# Substitutions in a nanobody directed at an FMN reductase-like protein

The target was an NADPH-dependent FMN reductase-like domain-containing protein from Actinomycetota.

Target sequence: MKILGIAGSPRQNGNTTLLLDEALKGAKEAGASVNKIVLCNREINPCLGCGTCQKEGYCVQEDGMDKIYNATCSSLGIVLAAPIYFNSLNAQTKAFIDRHQCVWARKDVFGEEVTDPETRHARRGLFLAAAGADDHRVFDGALRVVDIFLDVLDVKYYERLLFFRIEKKGAIKTHPTALRDARVAGEHMVIEIARSLGESID

Starting nanobody, numbered sequentially along the chain: QVQLVESGGGLVQAGGSLRLSCAASGFTDSDPNRYWYRQAPGKEREWVAAIYVRLGVTEYADSVKGRFTISRDNAKNTVYLQMNSLKPEDTAVYYCYVYEGRQYWGQGTQVTVSA

In silico complex, binder last:
């Protein structure tokens, strides 16, 4: 069982990357194989809006996304971690999401099975976010985007962990529950995936 | 504003039981996760138990597994901590905690376990 972690933060060891690492630790402790992709370490260009994927079934851009599509479509668990910039996902995360337009096209225009139909029902997603503001609505825009992204990937929304008033690098470490919450969510997402497949986890 | 009120603390002999309650009000989210912490004299506050409402999962610190049970009243904003087989090392002030955009702590309830 493979779990994919997506680190959207542009900062090395940023608050949401720390959350992601705990969730992946929990997933690994539950018996999953984990892979982490750090978006800012990859050349990921924005979607050009060119429409070519709706004609051809793939994106014409040859960059750091090429290997990512296989991981997002084949992993059974997706953990997306991103900071909130301007009441939305940060630019790096949004560009990564927008580049899945070609996955939408393959699925909805060409009628392709972009995920394995035998395991699709078990696919689960976890969203981890932090924002500097304390207005609970600060996440509303990001949540709407993540809903659509997971749907394009045939991923059922499992849980979301949203932390307010987290600005300074490393501040999440002093939050009473955040890192434990992330680890628990990652662990139990793997347990739920296994249950949906009819598998026991030891 | 979120308000948390613990009750049910007291003096009990080792091996005894107590049930703590945390009544909550003022939530803007329908069902935030609930947590119990405790602080013994001269020690740092430590996590005891959590109920992850949407996940349907309970979690416990190793020191209390098998002895303590966290639960929630479906019809009310009340969380319980059933504490069985109490030991003198369980002596502490017990706090309930909620995170809903901000950190909310109750005032605490004293549990004292005599030898």
């Amino acid at each position: 069982m493979k779990i994919l972690g997506i680190a959207g933060s542009p900062r090395q060891n940023g608050n949401t990357t720390l959350l992601l690492d705990e969730a992946l630790k929990g997933a690994k402790e539950a018996g999953a194989s984990v892979n982490k992709i750090v978006l800012c370490n990859r050349e990921i260009n924005p979607c050009l809006g060119c429409g070519t994927c709706q004609k051809e079934g793939y994106c014409v851009q040859e960059d750091g996304m090429d290997k990512i599509y296989n991981a997002t479509c084949s992993s059974l668990g997706i953990v997306l971690a991103a900071p909130i910039y301007f009441n939305s996902l940060n630019a790096q995360t949004k560009a990564f999401i927008d580049r899945h337009q070609c996955v939408w096209a393959r699925k909805d225009v060409f009628g392709e099975e972009v995920t394995d139909p035998e395991t699709r029902h078990a696919r689960r997603g976890l969203f981890l976010a932090a924002a500097g503001a304390d207005d609970h609505r600060v996440f509303d825009g990001a949540l709407r985007v993540v809903d659509i992204f997971l749907d394009v990937l045939d991923v059922k929304y499992y849980e979301r962990l949203l932390f307010f008033r987290i600005e300074k690098k490393g501040a999440i470490k002093t939050h009473p529950t955040a890192l434990r919450d992330a680890r628990v969510a990652g662990e139990h997402m793997v347990i739920e995936i296994a249950r949906s497949l009819g598998e026991s986890i030891d | 504003q979120v308000q948390l009120v613990e009750s049910g603390g007291g003096l009990v002999q080792a091996g005894g039981s107590l049930r703590l309650s945390c009544a909550a009000s003022g939530f803007t989210d329908s069902d935030p996760n609930r947590y119990w912490y405790r602080q013994a004299p001269g020690k740092e506050r430590e996590w005891v138990a959590a109920i992850y409402v949407r996940l349907g999962v309970t979690e416990y610190a190793d020191s209390v597994k098998g002895r303590f049970t966290i639960s929630r009243d479906n019809a009310k904003n009340t969380v319980y901590l059933q504490m069985n087989s109490l030991k003198p090392e369980d002596t502490a002030v017990y706090y309930c905690y909620v995170y809903e955009g901000r950190q909310y702590w109750g005032q605490g309830t004293q549990v004292t376990v005599s030898a």

All structures and effects reported here were computed rather than measured.

## Step 1: Y99K

Y99K amounted to a downgrade in predicted binding, and the starting design remained the parent. In CDR3, Y99 had lain against target F163, F164 and H175 and formed a hydrogen bond with the F164 backbone. Lysine still touched F163 and H175 and gained a salt bridge to target D181, but it lost both interactions with F164. The new charge pair apparently could not replace a ring that fitted among aromatic neighbors and also bonded to the target's strand.

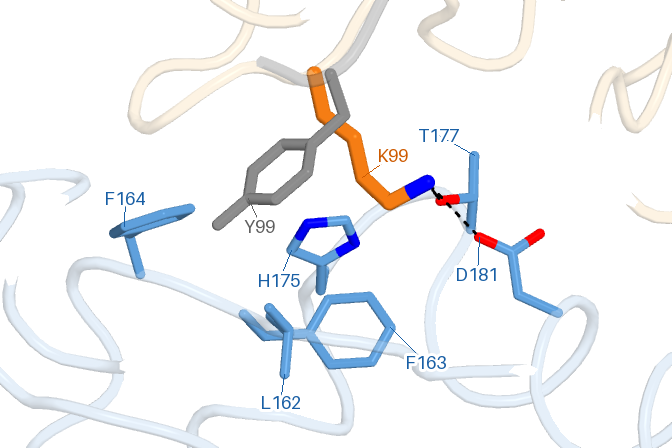
Y99K is shown with target F163, F164, H175 and D181, with the old side chain in gray, the new one in orange and the target's residues in blue. In every panel, a dashed line is a polar contact in that particular model; only those that persist from model to model count as bonds in the text.

## Step 2: V57T and G101A

For V57T with G101A, the predicted outcome was a large loss of affinity, and the pair was discarded. In CDR2, threonine rested against target H188, as valine had. In CDR3, G101 had only grazed target F164 and R165, whereas alanine made firmer contact with F164. These small differences did not explain the loss, and this step alone could not assign it to either substitution.

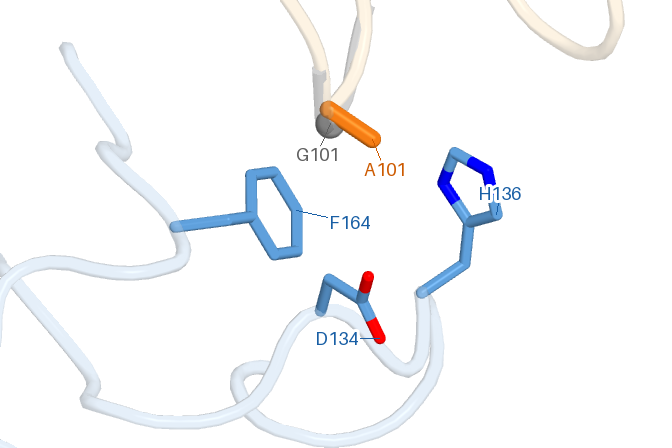
G101A is shown with target D134, H136 and F164.

## Step 3: V57T

With V57T alone, the model indicated severely impaired binding, so the parent was kept. V57 had leaned on H188 in the target's helix, but the threonine variant could not be placed reliably on the target. Threonine has nearly the shape of valine, with a hydroxyl in place of one methyl, which suggested that the site favored a nonpolar surface. This substitution could have accounted for the loss in step 2, leaving the effect of G101A unknown.

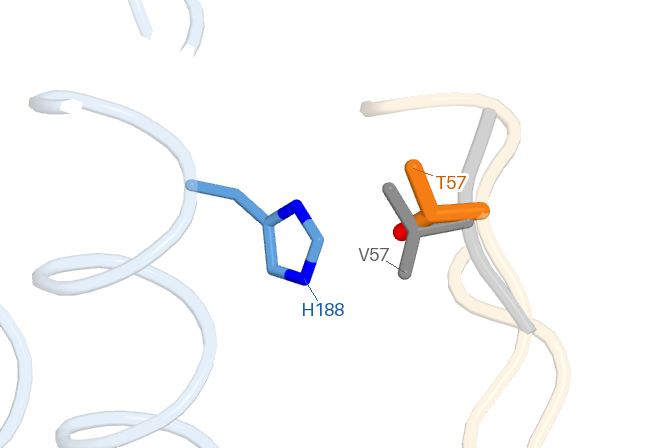
V57T is shown near target H188, with the variant laid onto the earlier design's pose.

## Step 4: V57F

Relative to the parent, V57F sharply reduced predicted binding and was dropped. Phenylalanine kept the position nonpolar, yet the valine's contact with target H188 gave way to an uncertain binding arrangement. The ring may have been too bulky. Together with V57T, this suggested that both size and polarity mattered here.

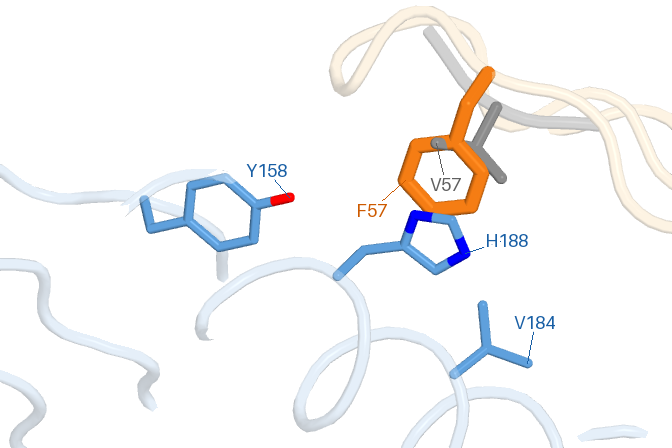
V57F is shown with target Y158, V184 and H188.

## Step 5: Y52L and V57T

The computed effect of Y52L with V57T on binding was strongly detrimental, and neither was retained. In the parent's CDR2, Y52 lay against D181 and V184 of the target helix and formed a hydrogen bond with D181, while V57 met H188 farther along. The variant had no dependable placement. Because V57T was already damaging alone, the result said little about leucine at position 52.

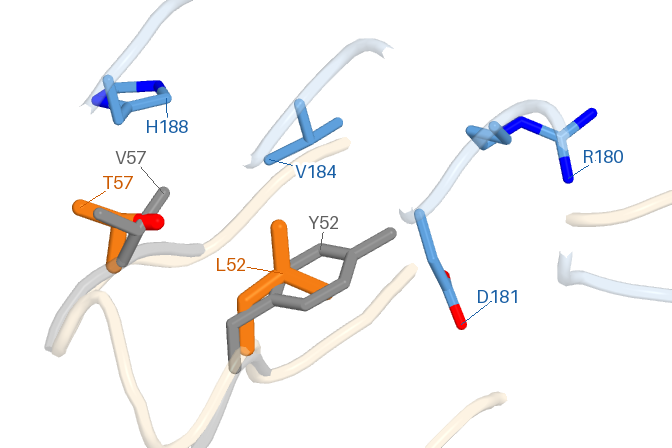
Y52L and V57T are shown with target D181, V184 and H188, with the variant laid onto the earlier design's pose.

## Step 6: Y52H

Y52H brought a steep decrease in predicted binding, leaving the parent unchanged. No trustworthy complex emerged from which to read new contacts. Histidine is aromatic and can donate a hydrogen bond, but it is shorter and more polar than tyrosine. It may have been unable to reach target D181 while also covering V184.

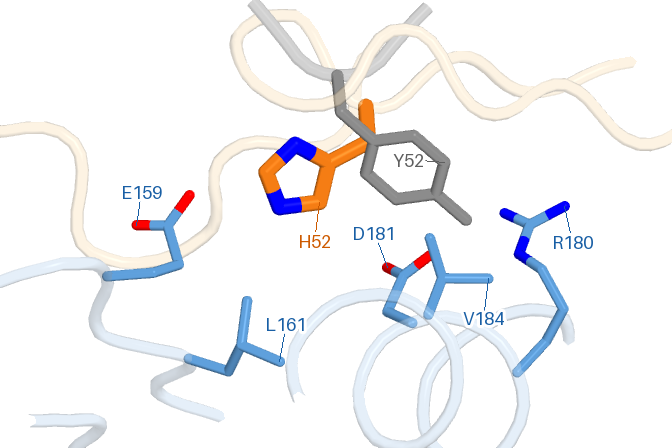
Y52H is shown with target E159, R180, D181 and V184.

## Step 7: Y52F and V57I

Y52F with V57I represented a major downgrade in predicted binding and was set aside. Both substitutions were conservative: phenylalanine lacked the hydroxyl that presumably bonded to target D181, and isoleucine added one carbon to the side chain facing target H188. Even so, the nanobody's position became uncertain. Either a missing hydrogen bond or crowding could have been responsible, since neither substitution was tested alone.

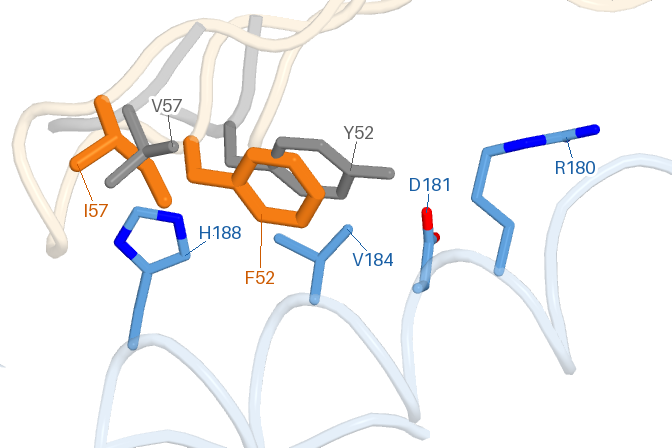
Y52F and V57I are shown with target D181, V184 and H188.

## Step 8: Y52L

For Y52L alone, the predicted outcome was a large loss of affinity, and the parent stood. The model gave no reliable arrangement for this variant. Leucine could in principle offer a nonpolar surface to target V184, but it had neither the flat ring of tyrosine nor a donor for target D181. Read alongside Y52H, the result suggested that the site needed tyrosine's combination of ring, reach and polar tip.

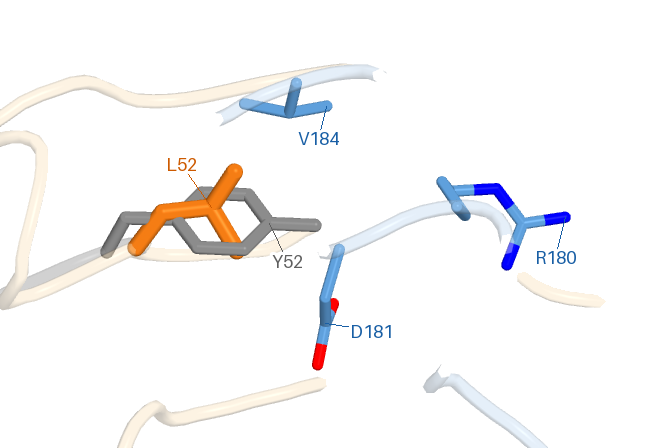
Y52L is shown with target R180, D181 and V184, with the variant laid onto the earlier design's pose.

## Step 9: Y52T and Y97W

The model indicated greatly impaired binding for Y52T with Y97W, and the pair was not carried forward. Threonine kept a hydroxyl at position 52, but probably on too short a side chain to reach target D181. In CDR3, tryptophan enlarged a residue that had rested on the target loop at P176 and T177. New contacts could not be established with confidence. The loss matched the other replacements of Y52, although Y97W may also have contributed.

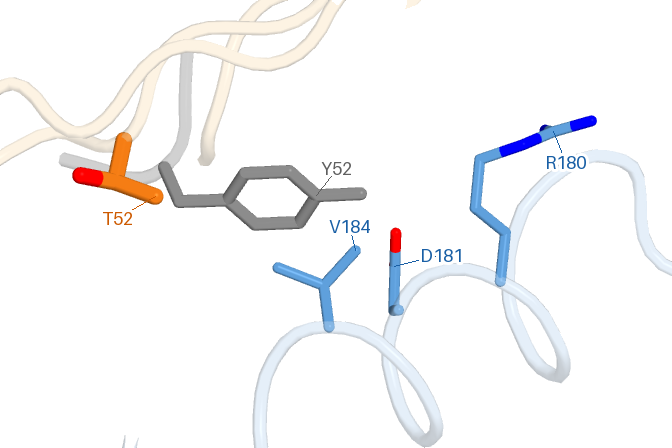
Y52T is shown with target R180, D181 and V184, with the variant laid onto the earlier design's pose.

## Step 10: L55I and T58I

Relative to the parent, L55I with T58I improved predicted binding, and this variant became the new parent. Both positions were in CDR2. I55 lay against target Y158 and E159, just as leucine had, and position 58 made no consistent contact with the target before or after. The contacts therefore did not explain the gain. Isoleucine may have fitted better at position 55 or helped support the loop from position 58, but the two effects were not separated.

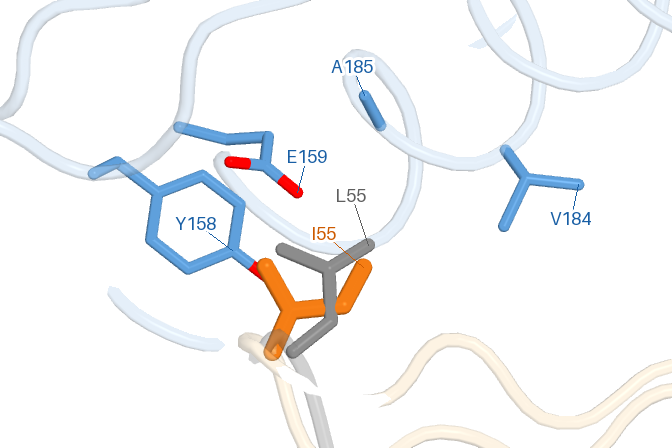
L55I is shown with target Y158, E159, V184 and A185.

## Step 11: Y35F and Y52E

The computed effect of Y35F with Y52E on binding was highly unfavorable, so the parent from step 10 was kept. In CDR1, Y35 had contacted target T177 and D181 and, like Y52, formed a hydrogen bond with D181. The variant, which could not be positioned reliably, lacked both tyrosine hydroxyls and carried a negative charge where Y52 had faced the aspartate. Lost hydrogen bonds and charge repulsion were both plausible causes.

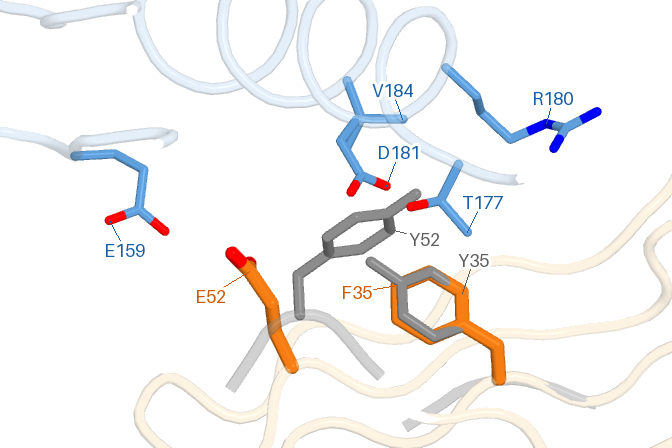
Y52E and Y35F are shown with target T177, D181 and V184, with the variant laid onto the earlier design's pose.

## Step 12: Q103N

Q103N brought an increase in predicted binding and was incorporated into the parent. This CDR3 residue touched target P176 both as glutamine and as asparagine, which is one methylene shorter. Elsewhere, the nanobody's framework residue Y37 lost its contact with target T177. The shorter amide may have sat more comfortably beside the proline, but the contacts offered no clear reason for the gain.

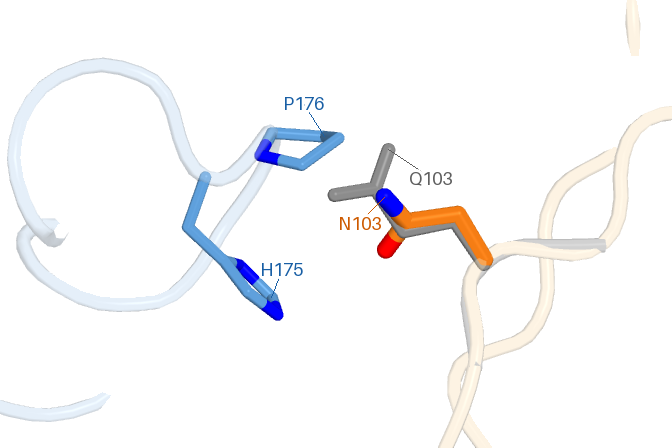
Q103N is shown with target H175 and P176.

## Step 13: Y99W and R102D

Y99W with R102D amounted to a downgrade in predicted binding, and the parent from step 12 was retained. Tryptophan preserved the contacts with target F163 and H175 but lost the hydrogen bond to the F164 backbone. Also in CDR3, R102 had formed a salt bridge with target D134 while lying against the like-charged target R165. Aspartate exchanged these interactions for a salt bridge with R165.

Elsewhere, nanobody D29 gained a hydrogen bond to target H136, R54 regained one to the target R160 backbone, and Y37 again touched target T177. These additions did not prevent the decline. The missing bond to F164 was a plausible cause, since Y99K had lost it too, but R102D could not be excluded.

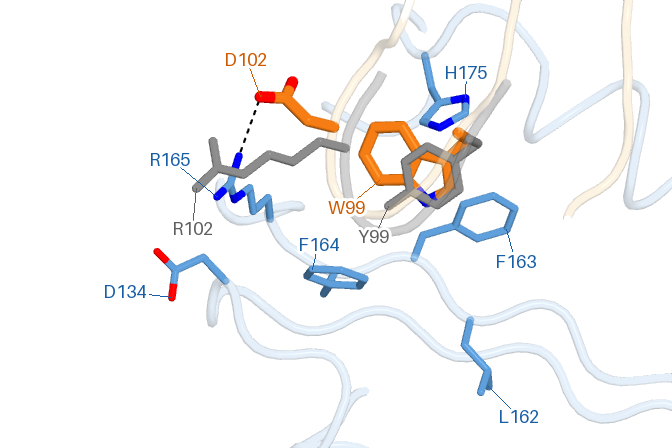
Y99W and R102D are shown with target D134, F163, F164, R165 and H175.

## Step 14: Y35V and R54K

For Y35V with R54K, the predicted outcome was a large loss of affinity, and both were discarded. Valine removed the ring and hydroxyl with which Y35 had engaged target T177 and D181. In CDR2, R54 had lain along target E159 and formed a salt bridge with it, despite the nearby positive charge of target R160. Lysine kept the charge but lacked arginine's broad, flat hydrogen-bonding group. The resulting complex was too uncertain to interpret, and neither substitution could be singled out.

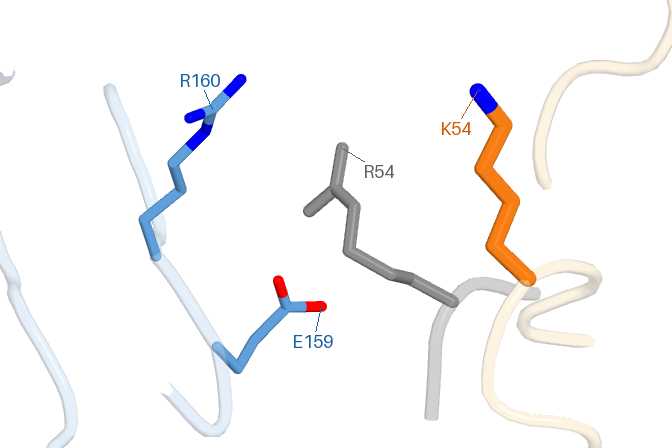
R54K is shown with target E159 and R160, with the variant laid onto the earlier design's pose.

## Step 15: G101Q and R102Y

The model indicated improved binding for G101Q with R102Y, and the variant became the parent. Where G101 had only brushed target F164 and R165, glutamine lay against target H136 and F164 and formed a hydrogen bond with the D134 backbone. Its own backbone also bonded to target R165. Y102 replaced the salt bridge to D134 with a hydrogen bond and remained against R165, now without a like charge.

The pair thus appeared to fill unused space and relieve repulsion while still engaging D134. Aromatic rings also commonly stack well on arginine. The share of the gain due to each substitution remained unknown.

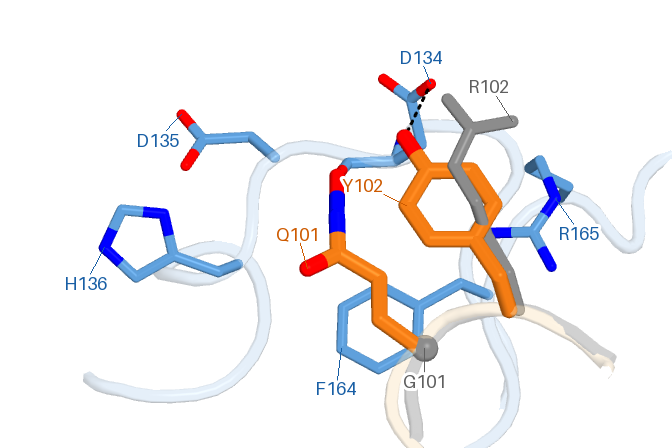
G101Q and R102Y are shown with target D134, H136, F164 and R165.

## Step 16: Y35S

Relative to the parent, Y35S greatly reduced predicted binding and was not adopted. Serine retained a hydroxyl, but the variant had no dependable placement on the target. Its short side chain probably could neither cover target T177 nor reach D181 as tyrosine had. As the only isolated substitution at position 35, it gave the clearest evidence that this tyrosine mattered.

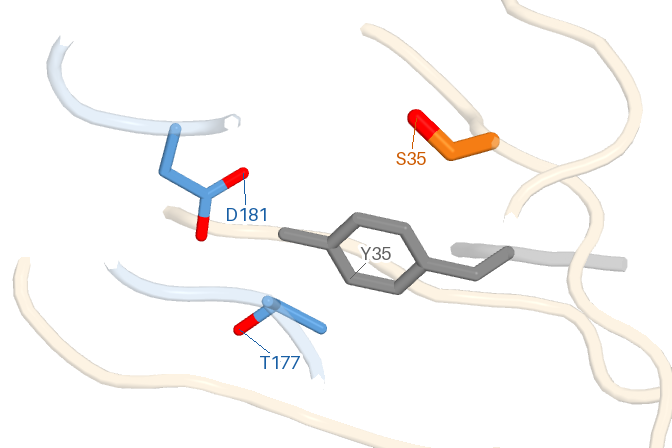
Y35S is shown with target T177 and D181.

## The final design: L55I, T58I, G101Q, R102Y and Q103N

The best design was the parent established in step 15. It was predicted to bind far better than the starting nanobody, and its interface was modelled with confidence.

Final sequence: QVQLVESGGGLVQAGGSLRLSCAASGFTDSDPNRYWYRQAPGKEREWVAAIYVRIGVIEYADSVKGRFTISRDNAKNTVYLQMNSLKPEDTAVYYCYVYEQYNYWGQGTQVTVSA

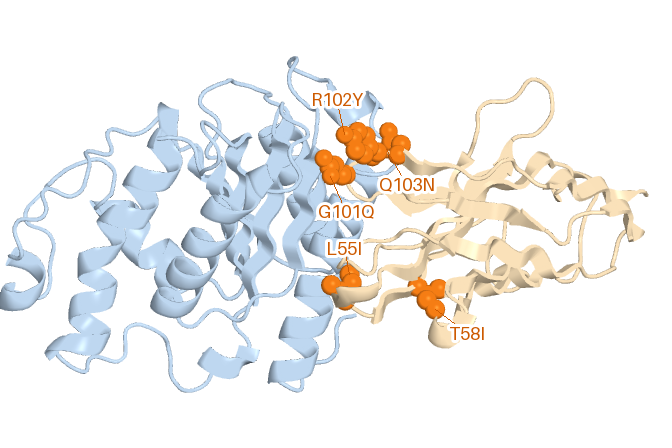
The whole final complex is shown with the target in pale blue, the nanobody in pale orange and the side chains that differ from the start as orange spheres.

The predictions favored keeping the nanobody residues that faced the target helix. Y35 and Y52 both formed hydrogen bonds with target D181 while covering T177 and V184, respectively, and small, nonpolar V57 met target H188. Every variant altered at any of these three positions fared far worse. Along the target strand, the predictions favored tyrosine at position 99, bonded to the F164 backbone. The final design also kept R54 paired with target E159, although this arginine was never tested alone.

Around these residues, nanobody Y37, Y97 and W105 met target P176, W47 lay against target R180, and E59 bonded to target H188. Their individual importance was not established. The predicted gains came from isoleucines at positions 55 and 58 together, a shorter amide at 103, and neutral, hydrogen-bonding side chains at 101 and 102 that engaged target D134, H136, F164 and R165.

The predictions argued against shortening either tyrosine at target D181, making position 57 polar or bulky, and giving up the hydrogen bond from position 99. Both variants that introduced a new salt bridge while losing that bond were predicted to bind less well.